# Reading an antibody interface on a YukD-family protein, one change at a time

The target is a type VII secretion protein of the YukD family, from Bacillota; the sequence may be one domain of it. The binder is an antibody Fv.

Target sequence: MDERVLVEVYVPAAGKYLEILLPVQAQLRSLHIYVAQLLEQTWGLKENSLADCCWYLEQQDILPNFQLTVQEAGIRNGERIVLL

Starting binder, VH then VL: VH: EVQLVESGGGLVQPGGSLRLSCSASGFTFSDYTMHWVRQVPGKGLVWISFTKRGDGSTAYADSVRGRFIISRDNAKNTLYLEMNNLRGEDTAVYYCARDNSALDDWGQGTLVTVSS VL: DIQLTQSPDSLAVSLGERATINCKSSQSLLESSNFLPEFNWYQQRPGQPPRLLIHWIFIPASGVPDRFSGSGFGTDFTLTITSLQAEDVAIYYCQQSDEDSATFGQGTKLEIK

Modelled complex:
Amino acid sequence: MDERVLVEVYVPAAGKYLEILLPVQAQLRSLHIYVAQLLEQTWGLKENSLADCCWYLEQQDILPNFQLTVQEAGIRNGERIVLL
Amino acid sequence: EVQLVESGGGLVQPGGSLRLSCSASGFTFSDYTMHWVRQVPGKGLVWISFTKRGDGSTAYADSVRGRFIISRDNAKNTLYLEMNNLRGEDTAVYYCARDNSALDDWGQGTLVTVSS
Amino acid sequence: DIQLTQSPDSLAVSLGERATINCKSSQSLLESSNFLPEFNWYQQRPGQPPRLLIHWIFIPASGVPDRFSGSGFGTDFTLTITSLQAEDVAIYYCQQSDEDSATFGQGTKLEIK
């Protein structure tokens, strides 16, 4: 199995977060589609309300290119990912 | 190169027994969970059993629990399936597969025919 | 026990066109302890053992062409093959696993129209 990293995904508009294991070889665009659906259903948010969010990597203070993989974006254990 | 080679299939009467072997090479055998999966000719894939890396713990499909025994010998890089009290519905090609988050390498299979 | 039901049972698609295969689980896979469920797709060409195509819903296995992609959420999962080629004639299986078992779908036969 591919290596995975434990991250925190925080949505300020909802005031909530979730800890998630991300496979390092997964592309951020594909992960975002799945994460958005998961959070929308888990928290009872309107369908597609998170679809257009970007990722802000708080510790790195960057907005990564969604074409990158988790590994290429330098996302490591303990990263806090803020959906804006 | 990962290679998995099954052997021990053949013709057996109902109520009989067979022991299948799977010889592994090209990877560190003890680091991987190993599976048996069967396929009735012309039909779909059916999972049978696995034995985990590490402690070697096992799990079985309900249809074979109590009749089949999976085991591994890490020193010989070999996976085994002891099949007892065989029935007509056990007729299938039996595949050995390596688990690397999914079944990423498969053998060519060995045919078991249970016929009266 | 989780059951996986594929649809359609078979389909025929013209070369260069798009094929879509669906797999529905009897239970939501969101209750997996790992955020992403262990949900995989396999290809089996005639006379060959199965080959892993996609694992973790959408991550291609090594050497799998870009025309294969996976998606899904909860109970509904999809394998998509774009720009269909002759070598894609095969039976396709979805599969999920957990700590104690694994389950395959019944298979979908893909043919060239």
């Amino acid at each position: 199995m591919d290596e995975r990293v434990l991250v925190e995904v925080y949505v300020p508009a909802a005031g909530k977060y979730l800890e998630i294991l991300l496979p390092v070889q997964a592309q951020l665009r594909s992960l975002h589609i799945y994460v958005a659906q998961l959070l929308e259903q888990t928290w009872g948010l309107k369908e597609n309300s998170l679809a257009d969010c970007c990722w802000y990597l708080e510790q790195q203070d960057i907005l990564p290119n969604f074409q990158l993989t988790v590994q290429e974006a330098g996302i490591r254990n303990g990263e806090r990912i803020v959906l804006l | 190169e990962v290679q998995l080679v099954e052997s021990g299939g053949g013709l057996v009467q109902p109520g009989g027994s067979l022991r299948l072997s799977c010889s592994a090479s090209g990877f560190t055998f003890s680091d991987y969970t190993m599976h048996w999966v069967r396929q009735v000719p012309g039909k779909g894939l059916v999972w049978i059993s696995f034995t985990k890396r590490g402690d070697g713990s096992t799990a079985y499909a309900d249809s074979v629990r109590g009749r089949f025994i999976i085991s591994r010998d890490n020193a010989k890089n070999t996976l085994y399936l002891e099949m007892n009290n065989l029935r007509g519905e056990d007729t299938a090609v039996y595949y050995c597969a390596r688990d690397n988050s999914a079944l990423d390498d498969w053998g060519q299979g060995t045919l078991v025919t249970v016929s009266s | 026990d989780i059951q996986l039901t594929q649809s359609p049972d078979s389909l025929a698609v013209s070369l260069g066109e798009r094929a879509t295969i669906n797999c529905k689980s009897s239970q939501s896979l969101l209750e997996s302890s790992n955020f992403l469920p262990e949900f995989n797709w396999y290809q089996q060409r005639p006379g060959q053992p199965p080959r892993l195509l996609i694992h973790w819903i959408f991550i291609p296995a090594s050497g799998v062409p870009d025309r294969f992609s996976g998606s899904g959420f909860g109970t509904d999962f999809t394998l998509t093959i774009t720009s269909l080629q002759a070598e894609d004639v095969a039976i396709y299986y979805c599969q999920q696993s957990d700590e104690d078992s694994a389950t395959f779908g019944q298979g979908t036969k893909l043919e060239i129209k």

Structures and binding outcomes alike are computed by a model; nothing here has been measured.

The prefixes H: and L: mark the binder's heavy and light chains, and residues without a prefix belong to the target. Numbering runs sequentially along each chain, not by an antibody scheme.

## The site

The target offers a helix carrying Ser30, Leu31, Tyr34, Gln37, Leu38 and Gln41, with Pro23 and Ala26 close by, Arg4 on a strand, and the chain's start at Met1. In the starting model, the light chain does most of the touching. L:Leu36 in CDR-L1 lies against Pro23 and Tyr34. In CDR-L2, L:Trp56 covers Arg4, L:Ile57 meets Tyr34, L:Phe58 sits over Ser30, Leu31 and Tyr34, and L:Ile59 rests on Pro23 and Ala26. The framework residue L:Phe73 covers Tyr34, Gln37, Leu38 and Gln41. From the heavy chain, H:Asn100 in CDR-H3 hydrogen-bonds to the backbone of Met1.

Each variant below is compared with the incumbent, the best design so far.

## L:L36A

What happens when L:Leu36, the CDR-L1 residue set against target Pro23 and Tyr34, is cut back to alanine?

Result: The change is expected to reduce affinity by a large margin, and the incumbent stays. The model offers no trustworthy placement for the variant, so its new contacts can't be read. Alanine is still nonpolar but much smaller, and probably leaves the space between Pro23 and Tyr34 underfilled.

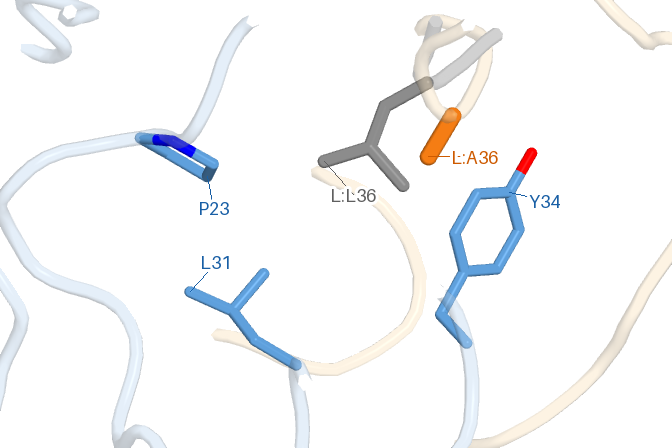
Close-up of L:L36A with target residues Pro23, Leu31 and Tyr34; the old side chain is gray, the new one orange and the target's residues blue. Only one of the repeated predictions is pictured each time, with dashes for its possible hydrogen bonds; the text goes by what most predictions agree on, which may be fewer bonds.

## L:F58L

L:Phe58 in CDR-L2 covers target Ser30, Leu31 and Tyr34. Can leucine, also hydrophobic but smaller and not aromatic, take its place?

Result: Predicted affinity falls, plainly though not drastically, and L:Phe58 is kept. Again the variant's pose is too uncertain to interpret. The likely reason is reach: leucine is shorter than phenylalanine and may cover less of this patch.

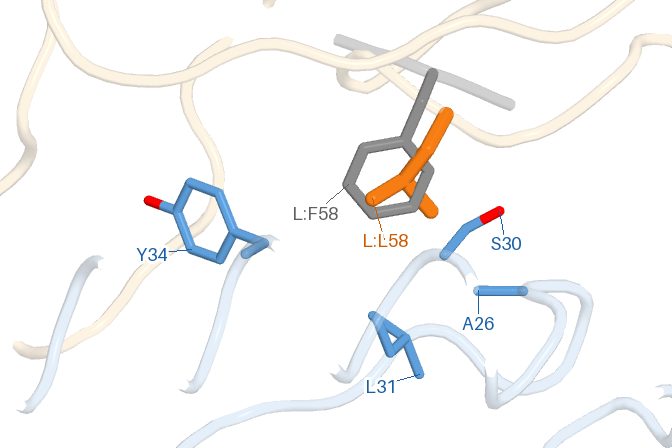
Close-up of L:F58L with target residues Ala26, Ser30, Leu31 and Tyr34.

## L:P37A

L:Pro37, next to L:Leu36 in CDR-L1, makes only slight contact with target Tyr34. Does it matter if it becomes alanine?

Result: This variant is computed to be strongly unfavorable, so the incumbent is unchanged. No reliable pose comes with it. So slight a contact doesn't explain so large a loss; proline stiffens a backbone, and the loop may depend on that.

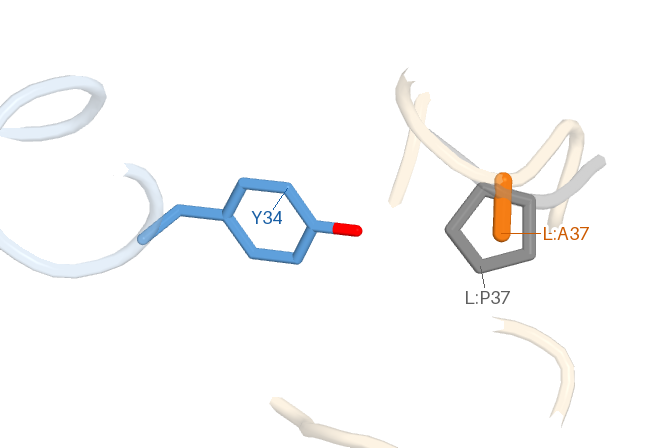
Close-up of L:P37A with target residue Tyr34.

## L:L30V/F58M

Two changes arrive together. L:Leu30 in CDR-L1, which lightly touches target Tyr34, Leu38 and Gln41, becomes valine. L:Phe58, over Ser30, Leu31 and Tyr34, becomes methionine. How does the pair fare?

Result: The pair is expected to enhance affinity, and both changes carry forward in a new incumbent. L:Val30 keeps the same light contacts, and L:Met58 covers the same three target residues as phenylalanine did. The backbone of L:Phe35 also gains a hydrogen bond to Tyr34. Methionine is long and hydrophobic, which probably lets it span the patch, but the pair was not separated, so neither change can claim the gain.

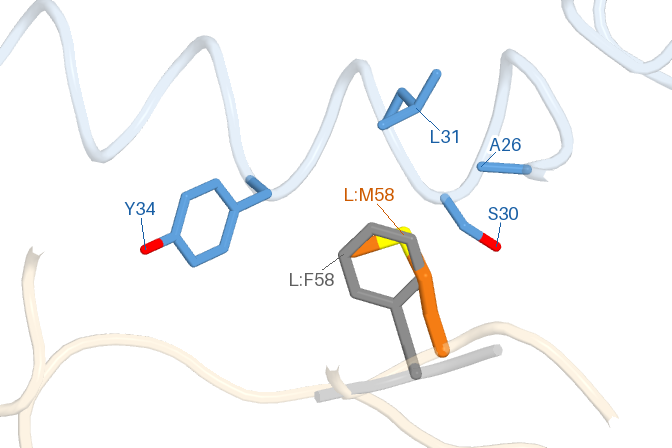
Close-up of L:F58M with target residues Ala26, Ser30, Leu31 and Tyr34.

## L:I59R

L:Ile59 in CDR-L2 rests on target Pro23 and Ala26. What if this hydrophobic residue becomes arginine, long and positively charged?

Result: Predicted affinity drops heavily, and L:Ile59 remains. The model can't settle on a pose for the variant. A charge facing nonpolar Pro23 and Ala26 is probably costly, since it gives up water and gets no evident partner there.

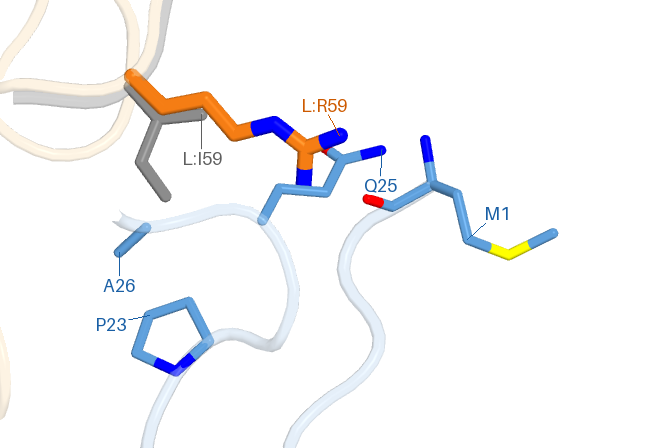
Close-up of L:I59R, the variant laid onto the earlier design's pose, with target residues Met1, Pro23, Gln25 and Ala26.

## L:L36Y

L:Leu36 still lies against target Pro23 and Tyr34. Would a larger, aromatic tyrosine suit the spot?

Result: It is expected to hurt, and badly; leucine stays in the incumbent. The variant's contacts are left unresolved. Tyrosine is bulkier and carries a polar hydroxyl, so it may not fit where leucine does. Read with L:L36A, this suggests that both too little and too much side chain are poorly tolerated here.

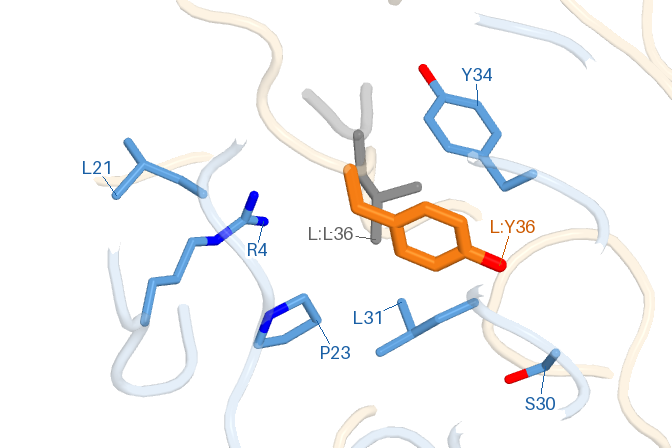
Close-up of L:L36Y with target residues Arg4, Leu21, Pro23, Ser30, Leu31 and Tyr34.

## L:M58S

L:Met58 now covers target Ser30, Leu31 and Tyr34. Can small, polar serine do the same work?

Result: The variant is computed to be far less favorable than the incumbent, which keeps its methionine. There is no dependable pose to examine. Serine is short and polar, so it probably forfeits most of the hydrophobic cover over Leu31 and Tyr34.

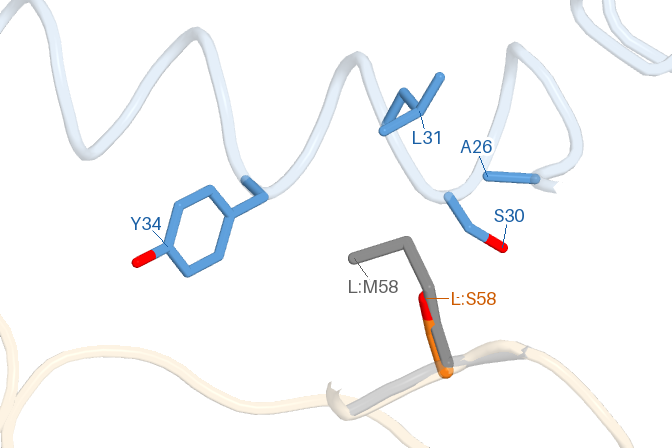
Close-up of L:M58S, the variant laid onto the earlier design's pose, with target residues Ala26, Ser30, Leu31 and Tyr34.

## L:F35E

L:Phe35 in CDR-L1 has broad hydrophobic contact with target Ile20, Leu22, Pro23, Leu31, Tyr34, Val35 and Leu38, and its backbone hydrogen-bonds to Tyr34. What does a negatively charged glutamate do in its place?

Result: Predicted affinity rises, and L:Glu35 joins the incumbent. In the model it forms a salt bridge with Arg4 and lies against Leu21. Its neighbor L:Asn34 now contacts Leu18 and Ile20, and its side chain hydrogen-bonds to the backbone of Glu19. The cost is phenylalanine's wide contact, along with L:Met58's contact with Tyr34. Pairing opposite charges at Arg4 is a likely part of the gain, though the loop's other contacts shift too.

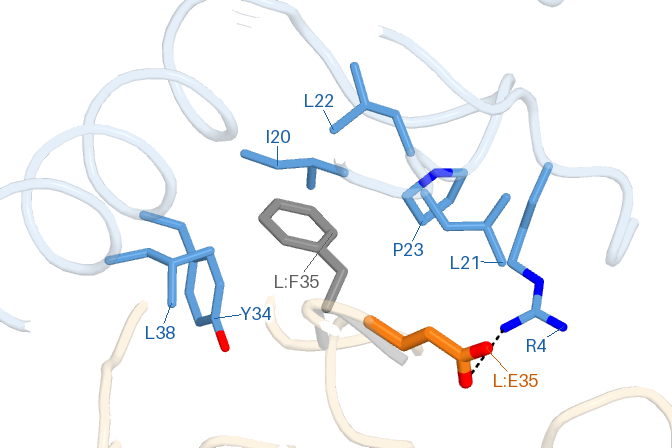
Close-up of L:F35E with target residues Arg4, Ile20, Leu21, Leu22, Pro23, Tyr34 and Leu38.

## L:P60Q

L:Pro60 in CDR-L2 follows L:Ile59 but has no lasting contact with the target. Does polar glutamine change anything?

Result: Hardly at all: predicted affinity is about level, and the incumbent is retained. Glutamine finds no stable target contact either, which fits the flat outcome.

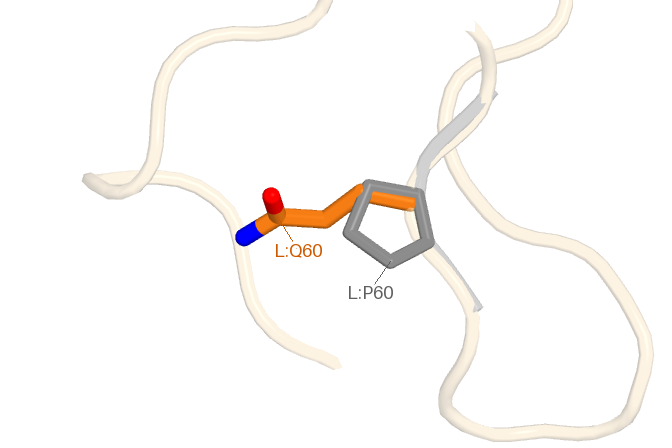
Close-up of L:P60Q; no target residue is close enough to be drawn.

## H:T33D

On the heavy chain, H:Thr33 in CDR-H1 makes no steady contact with the target. What does a negative charge do there?

Result: The variant is expected neither to help nor to hurt noticeably, so threonine stays. H:Asp33 also lacks a consistent target partner, and its charge probably sits too far away to count for much.

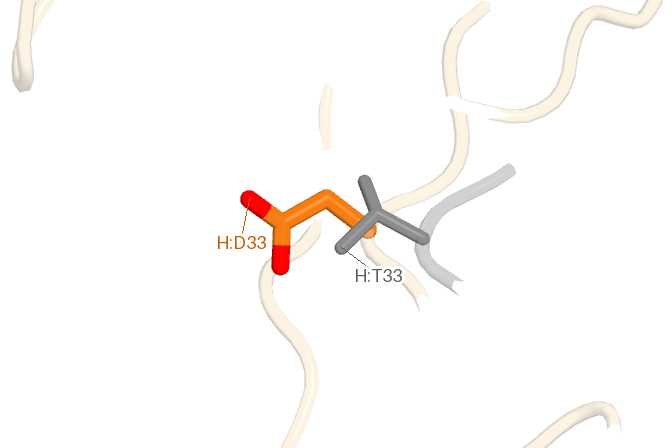
Close-up of H:T33D; no target residue is close enough to be drawn.

## L:I59V

L:Ile59 now touches target Pro23, Gln25 and Ala26. What if it is trimmed slightly, to valine?

Result: The change is computed to be favorable, and L:Val59 enters the incumbent. It touches the same three target residues, so the contacts don't explain the gain. Valine does keep the nonpolar character that arginine lacked, and its slightly smaller size may fit better.

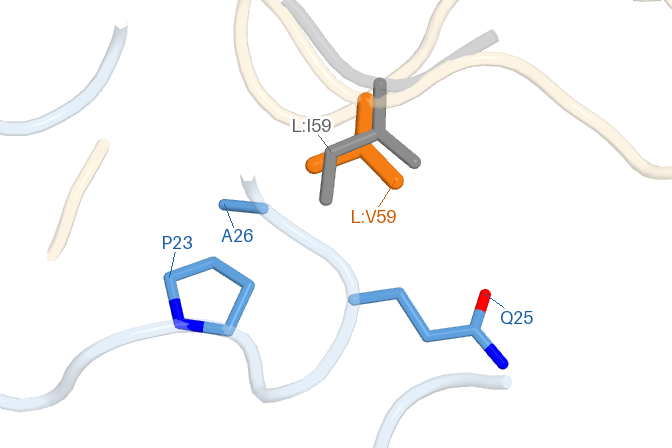
Close-up of L:I59V with target residues Pro23, Gln25 and Ala26.

## H:R53N

H:Arg53 in CDR-H2 is positively charged but holds no steady target contact. Does neutral asparagine do better or worse?

Result: Neither, as far as the model can tell: predicted affinity is essentially unchanged, and arginine is retained. H:Asn53 makes no stable contact, so little at the interface appears to depend on this side chain.

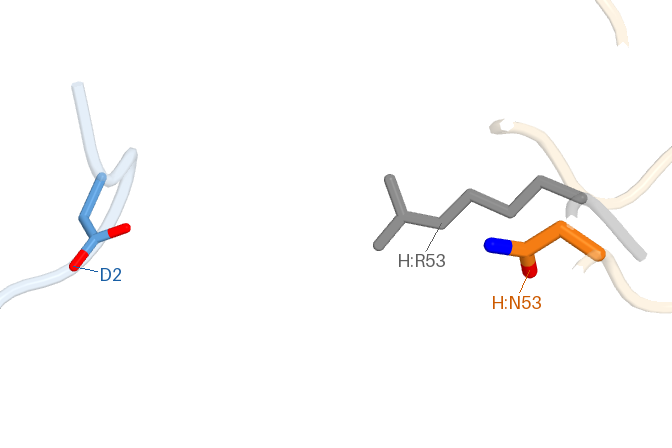
Close-up of H:R53N with target residue Asp2.

## L:S62Y

L:Ser62, toward the end of CDR-L2, has no settled contact with the target. Can a large aromatic tyrosine reach over and make one?

Result: It makes none that lasts, and the variant is predicted to bind about as well as the incumbent, which stands. Added size seems to bring little when it doesn't meet the target.

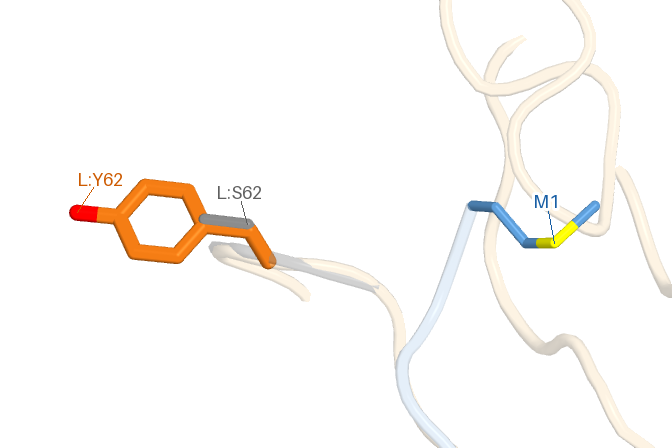
Close-up of L:S62Y with target residue Met1.

## H:N100D/L:M58F

Two changes again. H:Asn100 in CDR-H3, now only lightly touching target Met1 and Asp2, becomes aspartate. L:Met58, over Ala26, Ser30 and Leu31, becomes phenylalanine. What is the net effect?

Result: Close to nothing; the pair is expected to leave affinity where it was, and neither change is adopted. H:Asp100 places a negative charge near that of Asp2, which is probably unhelpful. L:Phe58 contacts Ser30, Leu31 and Tyr34, and L:Asn34 gains a backbone-to-backbone hydrogen bond with Leu21. Gains and losses may cancel, but the pair can't show it.

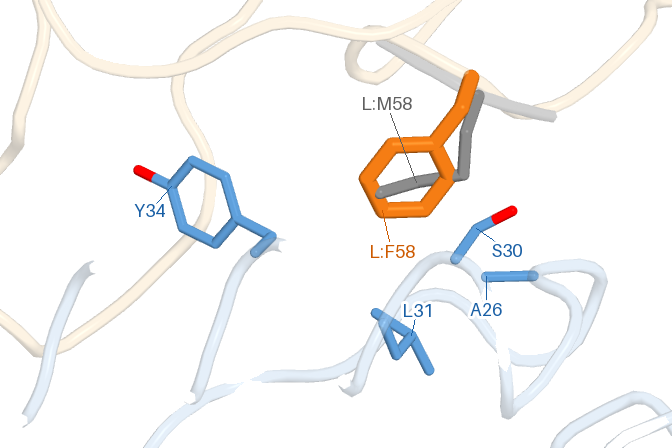
Close-up of L:M58F with target residues Ala26, Ser30, Leu31 and Tyr34.

## H:S101M

H:Ser101 in CDR-H3 lies against target Asp2. Does a longer, hydrophobic methionine gain more?

Result: Predicted affinity barely moves, and serine stays. H:Met101 contacts Glu3 instead of Asp2. One acidic neighbor is exchanged for another, and a nonpolar side chain probably has little to gain from either.

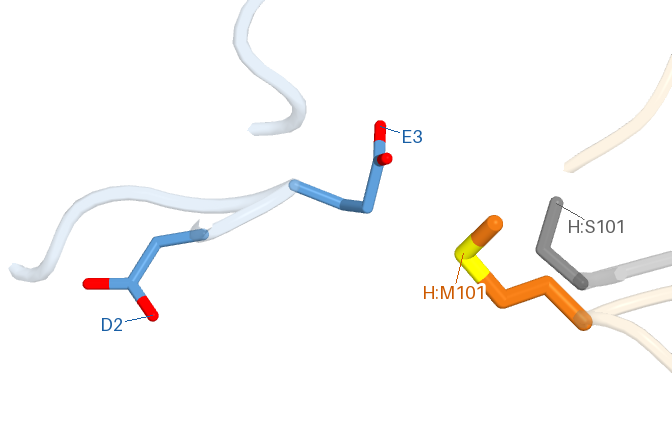
Close-up of H:S101M with target residues Asp2 and Glu3.

## The best design

The overall best is the incumbent that entered the last trial, carrying L:L30V, L:F35E, L:F58M and L:I59V. It is predicted to bind far better than the starting design, and its modelled interface is confident.

Final binder, VH then VL: VH: EVQLVESGGGLVQPGGSLRLSCSASGFTFSDYTMHWVRQVPGKGLVWISFTKRGDGSTAYADSVRGRFIISRDNAKNTLYLEMNNLRGEDTAVYYCARDNSALDDWGQGTLVTVSS VL: DIQLTQSPDSLAVSLGERATINCKSSQSLVESSNELPEFNWYQQRPGQPPRLLIHWIMVPASGVPDRFSGSGFGTDFTLTITSLQAEDVAIYYCQQSDEDSATFGQGTKLEIK

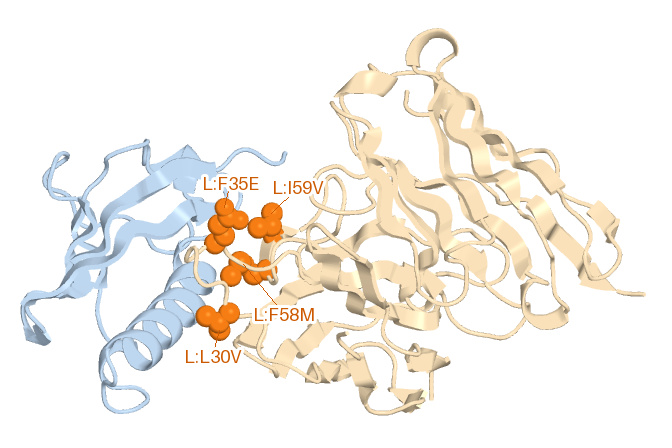
The whole final complex, with the target pale blue, the binder pale orange and the side chains that differ from the start shown as orange spheres.

## What this target wants from a binder

The predictions favor a light chain that does most of the work. At L:36, against Pro23, Leu31 and Tyr34, they favor leucine: both alanine and tyrosine look much worse. L:Pro37 is best left alone, even though its contact doesn't show why.

At L:58, over Ser30 and Leu31, a long hydrophobic side chain is favored. Leucine and serine both lose ground, serine more. Methionine and phenylalanine both appear workable, but each swap between them came with another change, so their ranking is open. At L:59, beside Pro23 and Ala26, a compact nonpolar residue suits, with valine ahead of isoleucine and arginine to be avoided.

At L:35, glutamate is favored, probably for its charge pairing with Arg4, while L:Asn34 beside it reaches Leu18 and Glu19. L:Trp56, L:Ile57 and L:Phe73 also hold contacts in the final model, but they were never varied, so their importance is only inferred. The benefit of valine at L:30 is likewise unproven alone.

The heavy-chain changes tried here, and those at L:60 and L:62, bring no clear gain. Near Asp2 and Glu3, more negative charge has no evident appeal. Effort is better spent on the light-chain positions that meet the target: nonpolar side chains of the right size over its nonpolar patches, and a negative charge within reach of Arg4.